Q: A tryptophan sits on a helix beside a largely nonpolar strand at this site on the target, a FAS1-like dehydratase domain-containing protein from Sphingomonadales.

The target sequence is: MTMQAMPDDLADWIGVLLITSDAAAVVEHGAIQGFAAAIEDGNPLYWDEQAAKPITGGIIAPPALLSAWTRPDRWSPAAVSVARPLELHFRLKERLGYPNAIVASASTEYLEPARPGDRICAEQQLAQLGPVVETRLGKGRYWTLLVHYRRDDGELLGTESLTFFGYGKKAR

The starting binder, a nanobody, is: QVQLVETGGGLVQPGGSLRLSCTASGFKLRNYATTWYRQAPGKQRELVAVIGPSGDNTNYTDSVRGRFTISRDNTKNMVYLQMNSLKPEDTAVYYCNVVATDSWGQGTQVTVSS

The two are predicted to dock like this:
Amino acid sequence: MTMQAMPDDLADWIGVLLITSDAAAVVEHGAIQGFAAAIEDGNPLYWDEQAAKPITGGIIAPPALLSAWTRPDRWSPAAVSVARPLELHFRLKERLGYPNAIVASASTEYLEPARPGDRICAEQQLAQLGPVVETRLGKGRYWTLLVHYRRDDGELLGTESLTFFGYGKKAR
Amino acid sequence: QVQLVETGGGLVQPGGSLRLSCTASGFKLRNYATTWYRQAPGKQRELVAVIGPSGDNTNYTDSVRGRFTISRDNTKNMVYLQMNSLKPEDTAVYYCNVVATDSWGQGTQVTVSS
């Protein structure tokens, strides 16, 4: 059944935890060290268990990898469709009818480091949906997503805030 | 193929109860907040209840609060709406939906009449 023209029900979703992705992989030493080597980051907290132990209680993952641990495999033999890290953005873009979107701002608050052995999920939430505005890119709307990264014991590791601007010809 | 199917509607007297079910094929509901909507004849579709992916975040429209309970069983890929103390104004087609999608099922008719 095709949905009839309806009030914008997206306001009912503000502040509700809408989509949770599954952890893609266990945080592991090899991934930590591979990333650190690729960016030439010699921080002993990523490399040296003995140096890390008195400071952080052991090896930690670089904060910059936080979102990487939740990225799903590109393919799985048993996969029914699973939520992606930015799926909420793509659903909002489609629902609002904007063919174009850009990231207007992004920031991440880091609270606790990920550690070898952790499994991390991403919880996507709509935080704000702005009114239609006129810009150099045309008429469009801003929306802000929060992505909460949690260990499977429930501990919040960090929160990413992403503000998008959707624009272009809106589907009626 | 992604589909949502609503079941459990029927004819019931005022004060009665019904339990609606929503199931999905082609994807897992456990990753999505799921919403029940209803649409009465001549009215716009309205939000009834919402439940978060893990089952812990629920909310209801005021007219059903205390009478309806939304719940989920992620191992069965199902979301439910328990409807108690039904009133004639609850008469509508009920739909489940996930995360602002334009993909809707056929819905299930609930009729509350003496």
């Amino acid at each position: 059944m095709t949905m009839q023209a309806m009030p914008d029900d997206l306001a009912d979703w503000i502040g509700v935890l809408l989509i949770t992705s599954d952890a893609a992989a266990v945080v592991e030493h090899g991934a930590i060290q591979g990333f650190a080597a690729a960016i030439e980051d010699g921080n002993p907290l990523y490399w040296d268990e003995q140096a890390a132990k008195p400071i952080t209680g052991g090896i930690i993952a670089p904060p910059a990898l936080l979102s990487a641990w939740t990225r799903p495999d590109r393919w799985s033999p048993a996969a029914v469709s699973v939520a992606r890290p930015l799926e909420l953005h793509f659903r909002l873009k489609e629902r609002l009818g904007y063919p174009n979107a850009i990231v207007a701002s992004a920031s991440t608050e880091y609270l606790e480091p990920a550690r070898p052995g952790d499994r991390i999920c991403a919880e996507q939430q709509l935080a704000q949906l702005g009114p239609v505005v006129e810009t150099r890119l045309g008429k469009g709307r801003y929306w802000t997503l929060l992505v909460h990264y949690r260990r499977d014991d429930g501990e919040l590791l960090g929160t990413e805030s992403l503000t998008f601007f959707g624009y272009g010809k809106k589907a009626r | 193929q992604v589909q949502l199917v609503e079941t459990g509607g029927g004819l019931v007297q005022p004060g009665g109860s019904l339990r609606l079910s929503c199931t999905a094929s082609g994807f897992k509901l456990r990753n999505y907040a799921t919403t029940w909507y209803r649409q009465a004849p001549g009215k716009q579709r309205e939000l009834v209840a919402v439940i978060g992916p893990s089952g812990d975040n629920t909310n209801y429209t005021d007219s059903v609060r205390g009478r309806f309970t939304i719940s989920r069983d992620n191992t069965k890929n199902m979301v439910y709406l328990q409807m108690n103390s039904l009133k004639p104004e609850d008469t509508a087609v009920y739909y489940c939906n996930v995360v602002a999608t334009d993909s809707w099922g056929q819905g299930t008719q609930v009729t509350v009449s003496s």

How do they meet?

A: Every structure and binding effect here is computed, not measured. Numbering is sequential along each chain, with no antibody scheme. In the binder's CDR1, Asn31 and Ala33 pair backbones with target Thr20 and Leu18, Arg30 forms a salt bridge with target Asp22, and Tyr32 hydrogen-bonds to target Glu87. CDR2 and CDR3 also touch the strand, while the framework meets the target's N-terminal stretch.

Q: I'm tempted to drop V99L. Would I miss a better binder?

A: No, predicted binding is about the same. In CDR3, valine touches target Leu18 and Ile19. Leucine trades Ile19 for target Trp13, Leu88 and Arg91, and binder Asn97 gains a hydrogen bond to target Arg95. The wider reach brings no clear benefit, so the starting design remains the current lead.

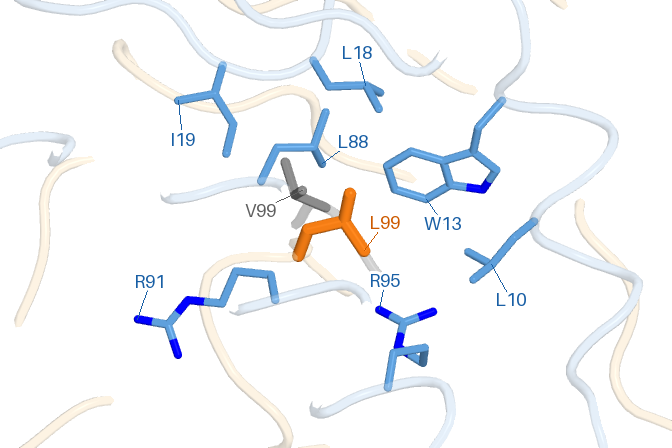
V99L, with the old side chain gray, the new one orange, and target residues including Trp13, Leu18 and Leu88 blue. Throughout, dashed lines are the polar contacts of just the one model drawn; only those that persist from model to model count as bonds in the text.

Q: Evaluate N57Q: better binder, worse binder, or equivalent?

A: Better, by prediction. In CDR2, asparagine only grazes target Leu17. Glutamine lies against target Val16 and Leu17 and hydrogen-bonds to the Leu17 backbone, probably because its extra methylene brings the amide within reach. This variant becomes the current lead.

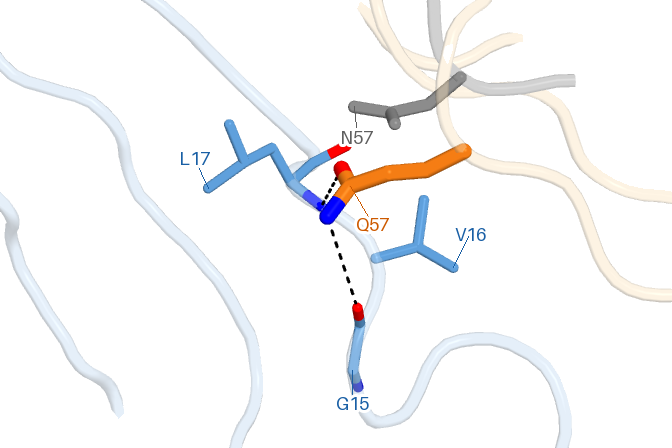
N57Q beside target Gly15, Val16 and Leu17.

Q: Does V50L make this a better binder?

A: Yes, it is predicted to be far better. Valine at this CDR2 position skims target Asp12, Trp13 and Val16, whereas leucine settles against Val16. A snugger nonpolar fit seems to outweigh binder Tyr32 losing contact with target Arg91. The current lead now carries N57Q and V50L.

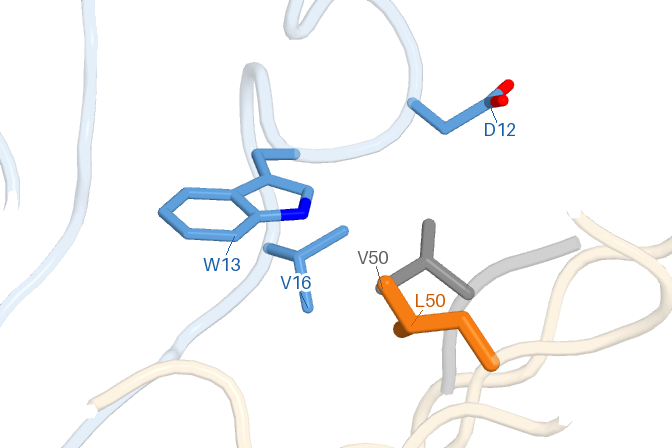
V50L near target Asp12, Trp13 and Val16.

Q: True or false: L50K would cost some binding.

A: True, a loss is predicted. Lysine hydrogen-bonds to the backbone of target Asp12 but gives up the Val16 contact, and binder Thr101 loses its backbone hydrogen bond to target Arg95. A charged tip probably suits this spot poorly, and Leu50 stays.

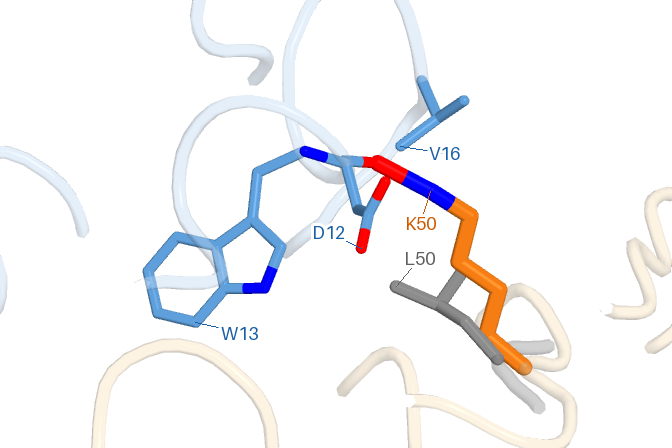
L50K with target Asp12, Trp13 and Val16.

Q: True or false: Y32R makes the binder weaker.

A: True, it is modelled as weaker. Both side chains touch target Ile19, but arginine replaces tyrosine's packing and hydrogen bond at target Glu87 with a salt bridge. Binder Asn31 also loses a hydrogen bond to the target Thr20 backbone. Charge pairing apparently cannot replace the ring's fit, so Tyr32 stays.

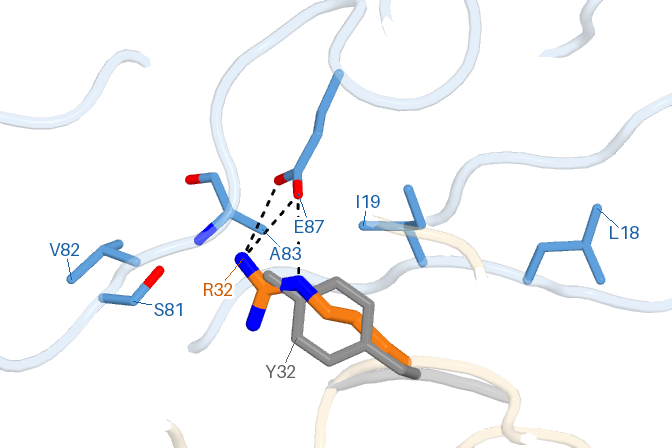
Y32R near target Ile19 and Glu87.

Q: Could N31T weaken the interaction?

A: Yes, it is expected to. Threonine preserves the backbone pairing with target Thr20 but loses asparagine's side-chain hydrogen bonds to that backbone and to target Asp22, probably for lack of reach. Binder Tyr32 and Val99 gain contacts while Thr101 loses its bond. The current lead keeps Asn31.

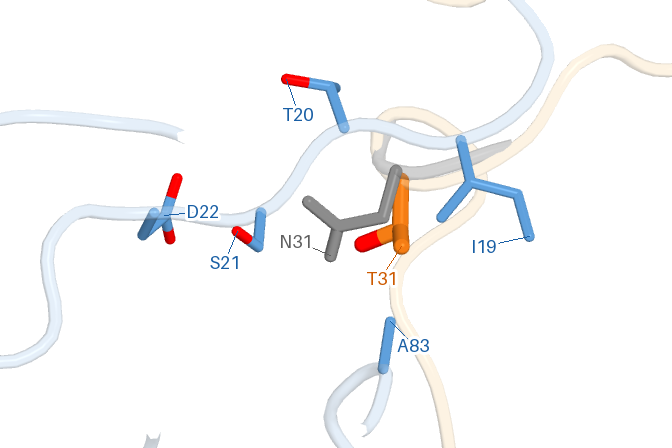
N31T beside target Thr20 and Asp22.

Q: Would dropping N59Y mean missing a better binder?

A: No, drop it; predicted binding declines. This CDR2 asparagine scarcely reaches target Asp12, and tyrosine rests against target Val16. That looks like a gain, so the contacts don't explain the decline.

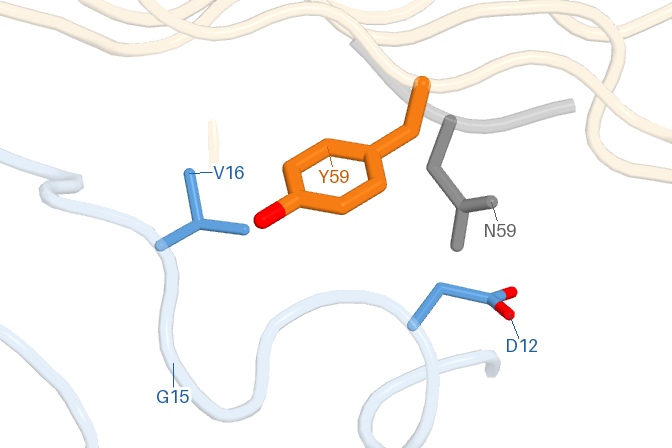
N59Y near target Asp12, Gly15 and Val16.

Q: Is V99F better, worse or equivalent?

A: Equivalent, as computed. In the current lead, Val99 touches target Trp13 and Leu18. Phenylalanine adds target Leu88, Arg91 and Leu92, and its backbone hydrogen bond moves from Arg95 to Arg91. Binder Gln39 gains a bond to target Gln4, while binder Thr101 loses its own. The changes may cancel, and Val99 stays.

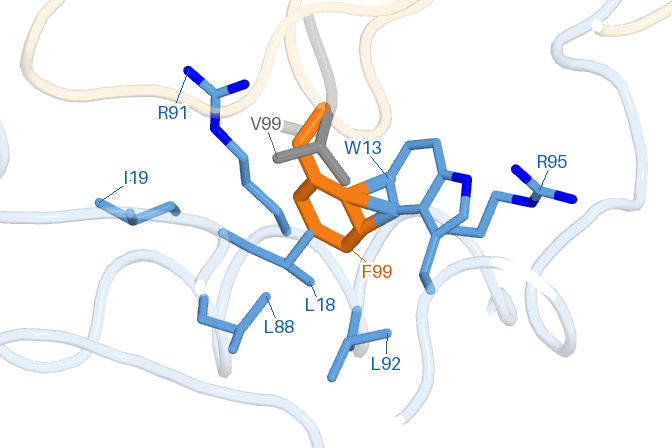
V99F among target Trp13, Leu18, Leu88, Arg91 and Leu92.

Q: Does A33W improve the binder?

A: No, it is predicted to be far worse and is set aside. Alanine nestles against target Leu18 while their backbones pair. The variant cannot be placed reliably, so its contacts are unknown, but an indole plausibly crowds that pairing.

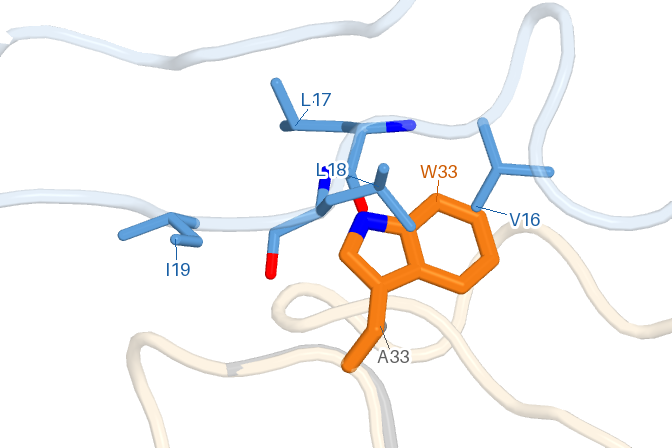
A33W overlaid on the earlier design's pose, beside target Val16 through Ile19.

Q: True or false: T101L would sacrifice some binding.

A: True, predicted binding falls. The backbone of this CDR3 threonine hydrogen-bonds to target Arg95, whereas leucine merely brushes target Glu87 and Arg91. Losing the bond with little in return may be the cause, so Thr101 stays.

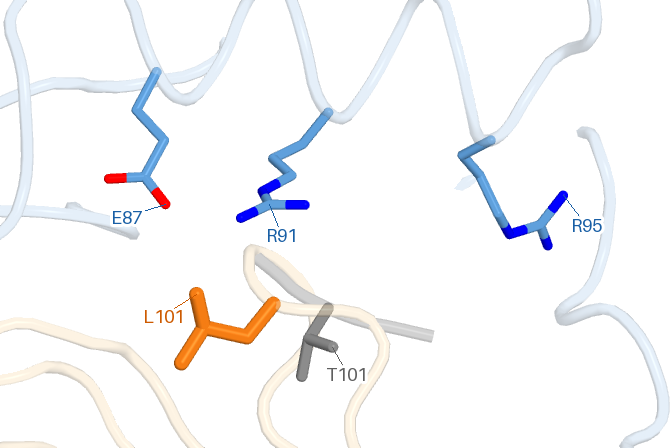
T101L near target Glu87, Arg91 and Arg95.

Q: True or false: A100L gives a weaker binder.

A: False; computed binding barely shifts. Alanine in CDR3 touches target Arg91 and bonds to it through the backbone. Leucine spreads across target Trp13, Arg91, Leu92 and Arg95, the backbone bond passes to binder Val99, and binder Tyr32 and Pro53 gain contacts. More contact yields no evident advantage, and the current lead is unchanged.

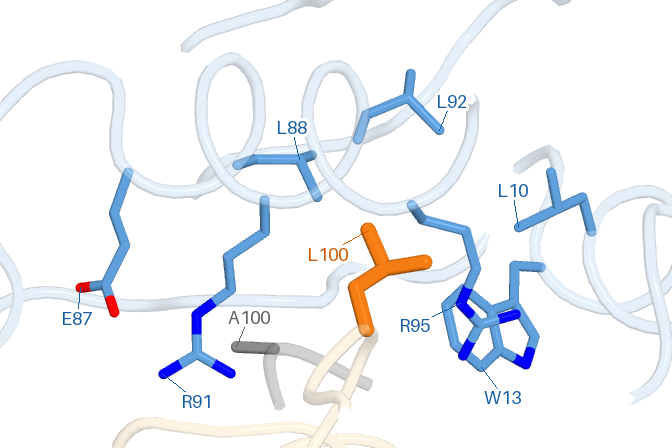
A100L among target Trp13, Arg91, Leu92 and Arg95.

Q: Could L50Y weaken the interaction?

A: Yes, a large loss is predicted. Tyrosine still touches target Val16 and hydrogen-bonds to the Leu17 backbone, but binder Gln57 loses its bond there and the whole binder shifts. Despite new contacts from binder Lys28 and Val99, the ring seems too bulky. Leu50 stays.

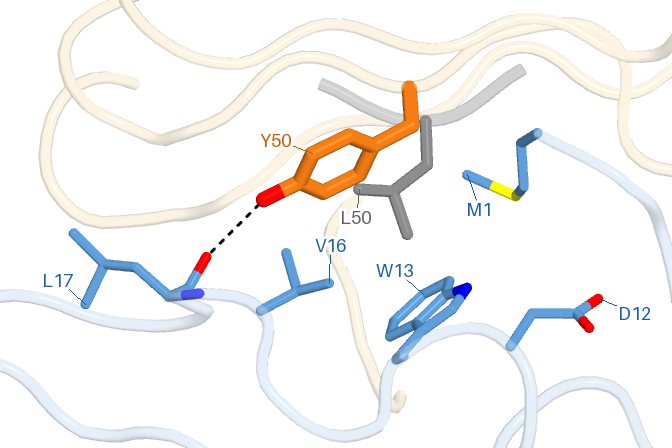
L50Y with target Trp13, Val16 and Leu17.

Q: If I drop A33I, do I miss a better binder?

A: No, drop it; predicted binding falls sharply. No dependable bound arrangement emerges. Isoleucine branches close to the backbone and may obstruct the approach to target Leu18 that alanine allows.

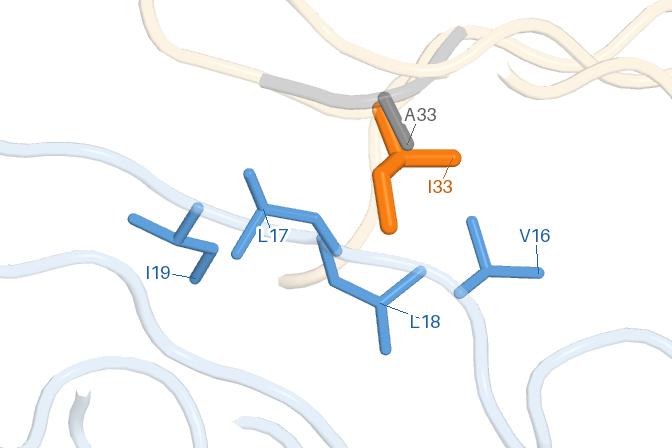
A33I overlaid on the earlier design's pose, near target Val16 through Ile19.

Q: Evaluate Q57L: better, worse or equivalent?

A: Worse, by prediction. In the current lead, glutamine hydrogen-bonds to the backbone at target Gly15 and Leu17. Leucine keeps only the contact with target Val16, suggesting that the amide matters as well as length. Binder Val99 gains a backbone bond and Thr101 loses one. Gln57 stays.

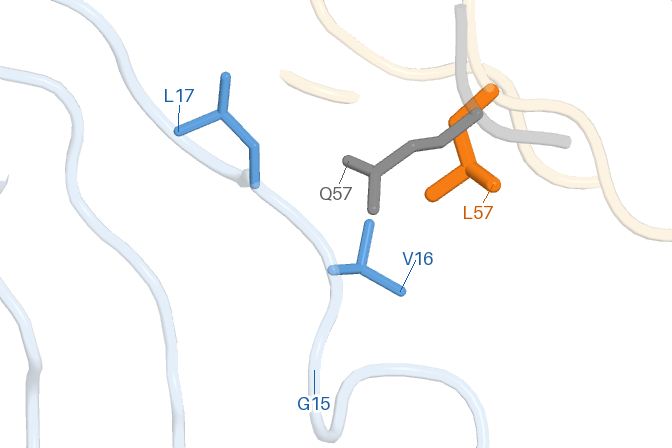
Q57L beside target Gly15, Val16 and Leu17.

Q: Does V99Y make a better binder?

A: No, the modelled binder is worse. Tyrosine keeps target Trp13 and Leu18 and adds Ile19, Leu88 and Arg91, while binder Gly26 pairs backbones with target Ser81. However, binder positions 99 and 101 lose their bonds to target Arg95, and binder Ala100 loses its packing with Arg91. Since leucine and phenylalanine are tolerated, the hydroxyl may sit badly among nonpolar neighbors. Val99 stays.

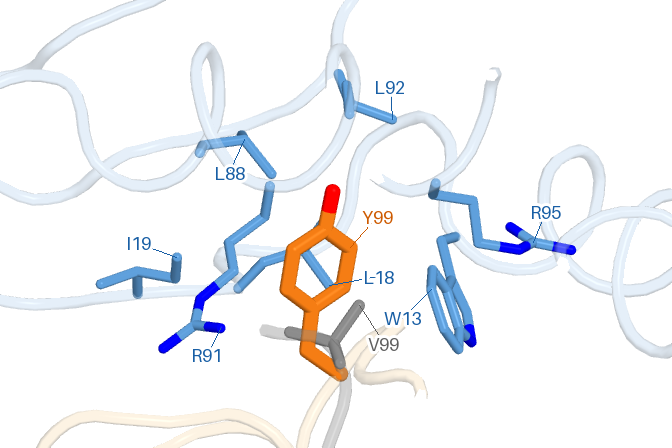
V99Y among target Trp13, Leu18, Ile19, Leu88 and Arg91.

Q: True or false: A100R would cost some binding.

A: False; it is predicted to gain binding. Arginine still touches target Arg91, giving up alanine's backbone bond but adding a salt bridge to target Glu87 and a hydrogen bond to target Ser81. These links, unavailable to leucine, probably outweigh the like charge of Arg91 nearby. Binder Thr35 and Trp104 gain contacts, and Val99 moves from target Trp13 and Leu18 to Ile19. The substitution joins the current lead.

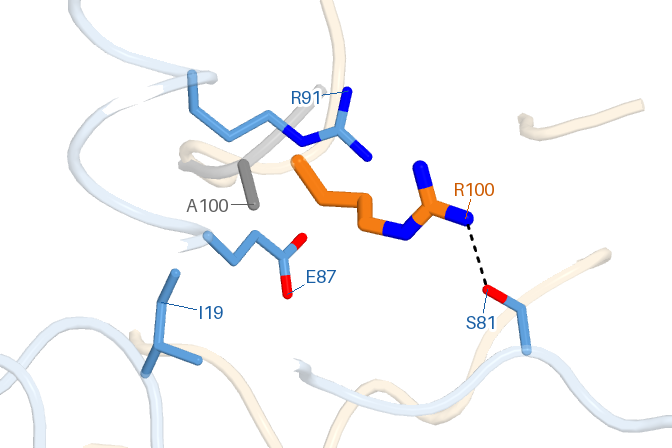
A100R near target Ser81, Glu87 and Arg91.

Q: True or false: A33V makes the binder weaker.

A: True, it is predicted to be much weaker. There is no trustworthy placement to read contacts from. As with tryptophan and isoleucine, added bulk probably hinders backbone pairing with target Leu18, so Ala33 stays.

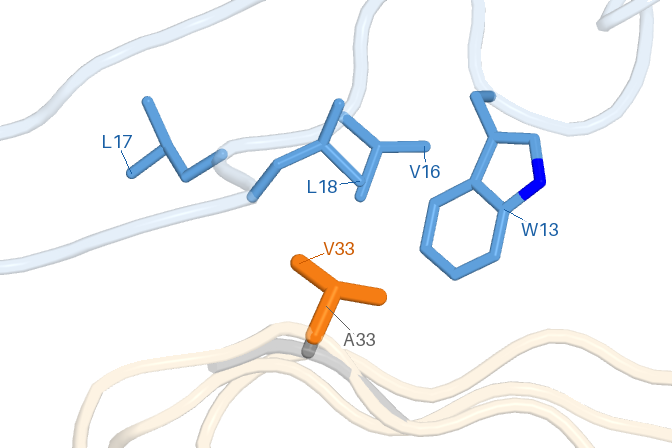
A33V overlaid on the earlier design's pose, with target Trp13, Val16, Leu17 and Leu18.

Q: Which design comes out best?

A: The variant combining V50L, N57Q and A100R, which has a confidently modelled interface and is predicted to bind far better than the start.

Its sequence is: QVQLVETGGGLVQPGGSLRLSCTASGFKLRNYATTWYRQAPGKQRELVALIGPSGDQTNYTDSVRGRFTISRDNTKNMVYLQMNSLKPEDTAVYYCNVVRTDSWGQGTQVTVSS

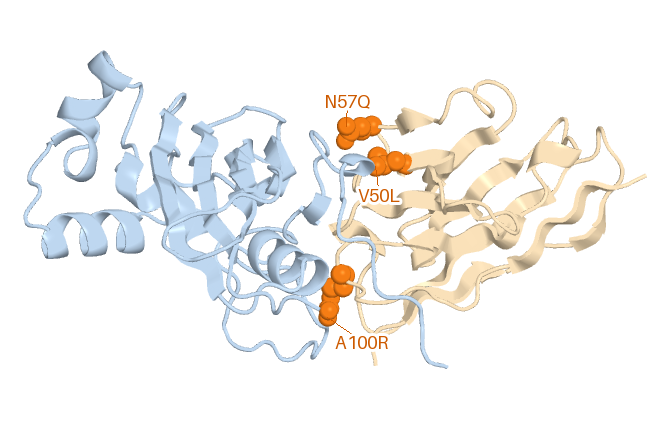
The final complex, with the target pale blue, the binder pale orange, and the V50L, N57Q and A100R side chains as orange spheres.

Q: What does this target want from a binder?

A: The predictions favor a CDR1 lying tight along the target strand from Leu18 to Thr20, with an amide at binder position 31, tyrosine at 32 and tiny alanine at 33. Binder Arg30 pairs with target Asp22, though no substitution tests it.

In CDR2, they favor a medium nonpolar leucine at 50 against target Val16, and glutamine at 57. Its reach to the target backbone is the likely reason, although those bonds are not evident in the final model. In CDR3, they favor arginine at 100, facing target Glu87 and Ser81, and accept valine, leucine or phenylalanine at 99.

They argue most strongly against enlarging binder Ala33 or putting tyrosine at 50. They also disfavor threonine at 31, arginine at 32, lysine at 50, leucine at 57 or 101, and tyrosine at 59 or 99. Extra contact alone does not reliably raise predicted binding; matching the local space and polarity appears to matter more.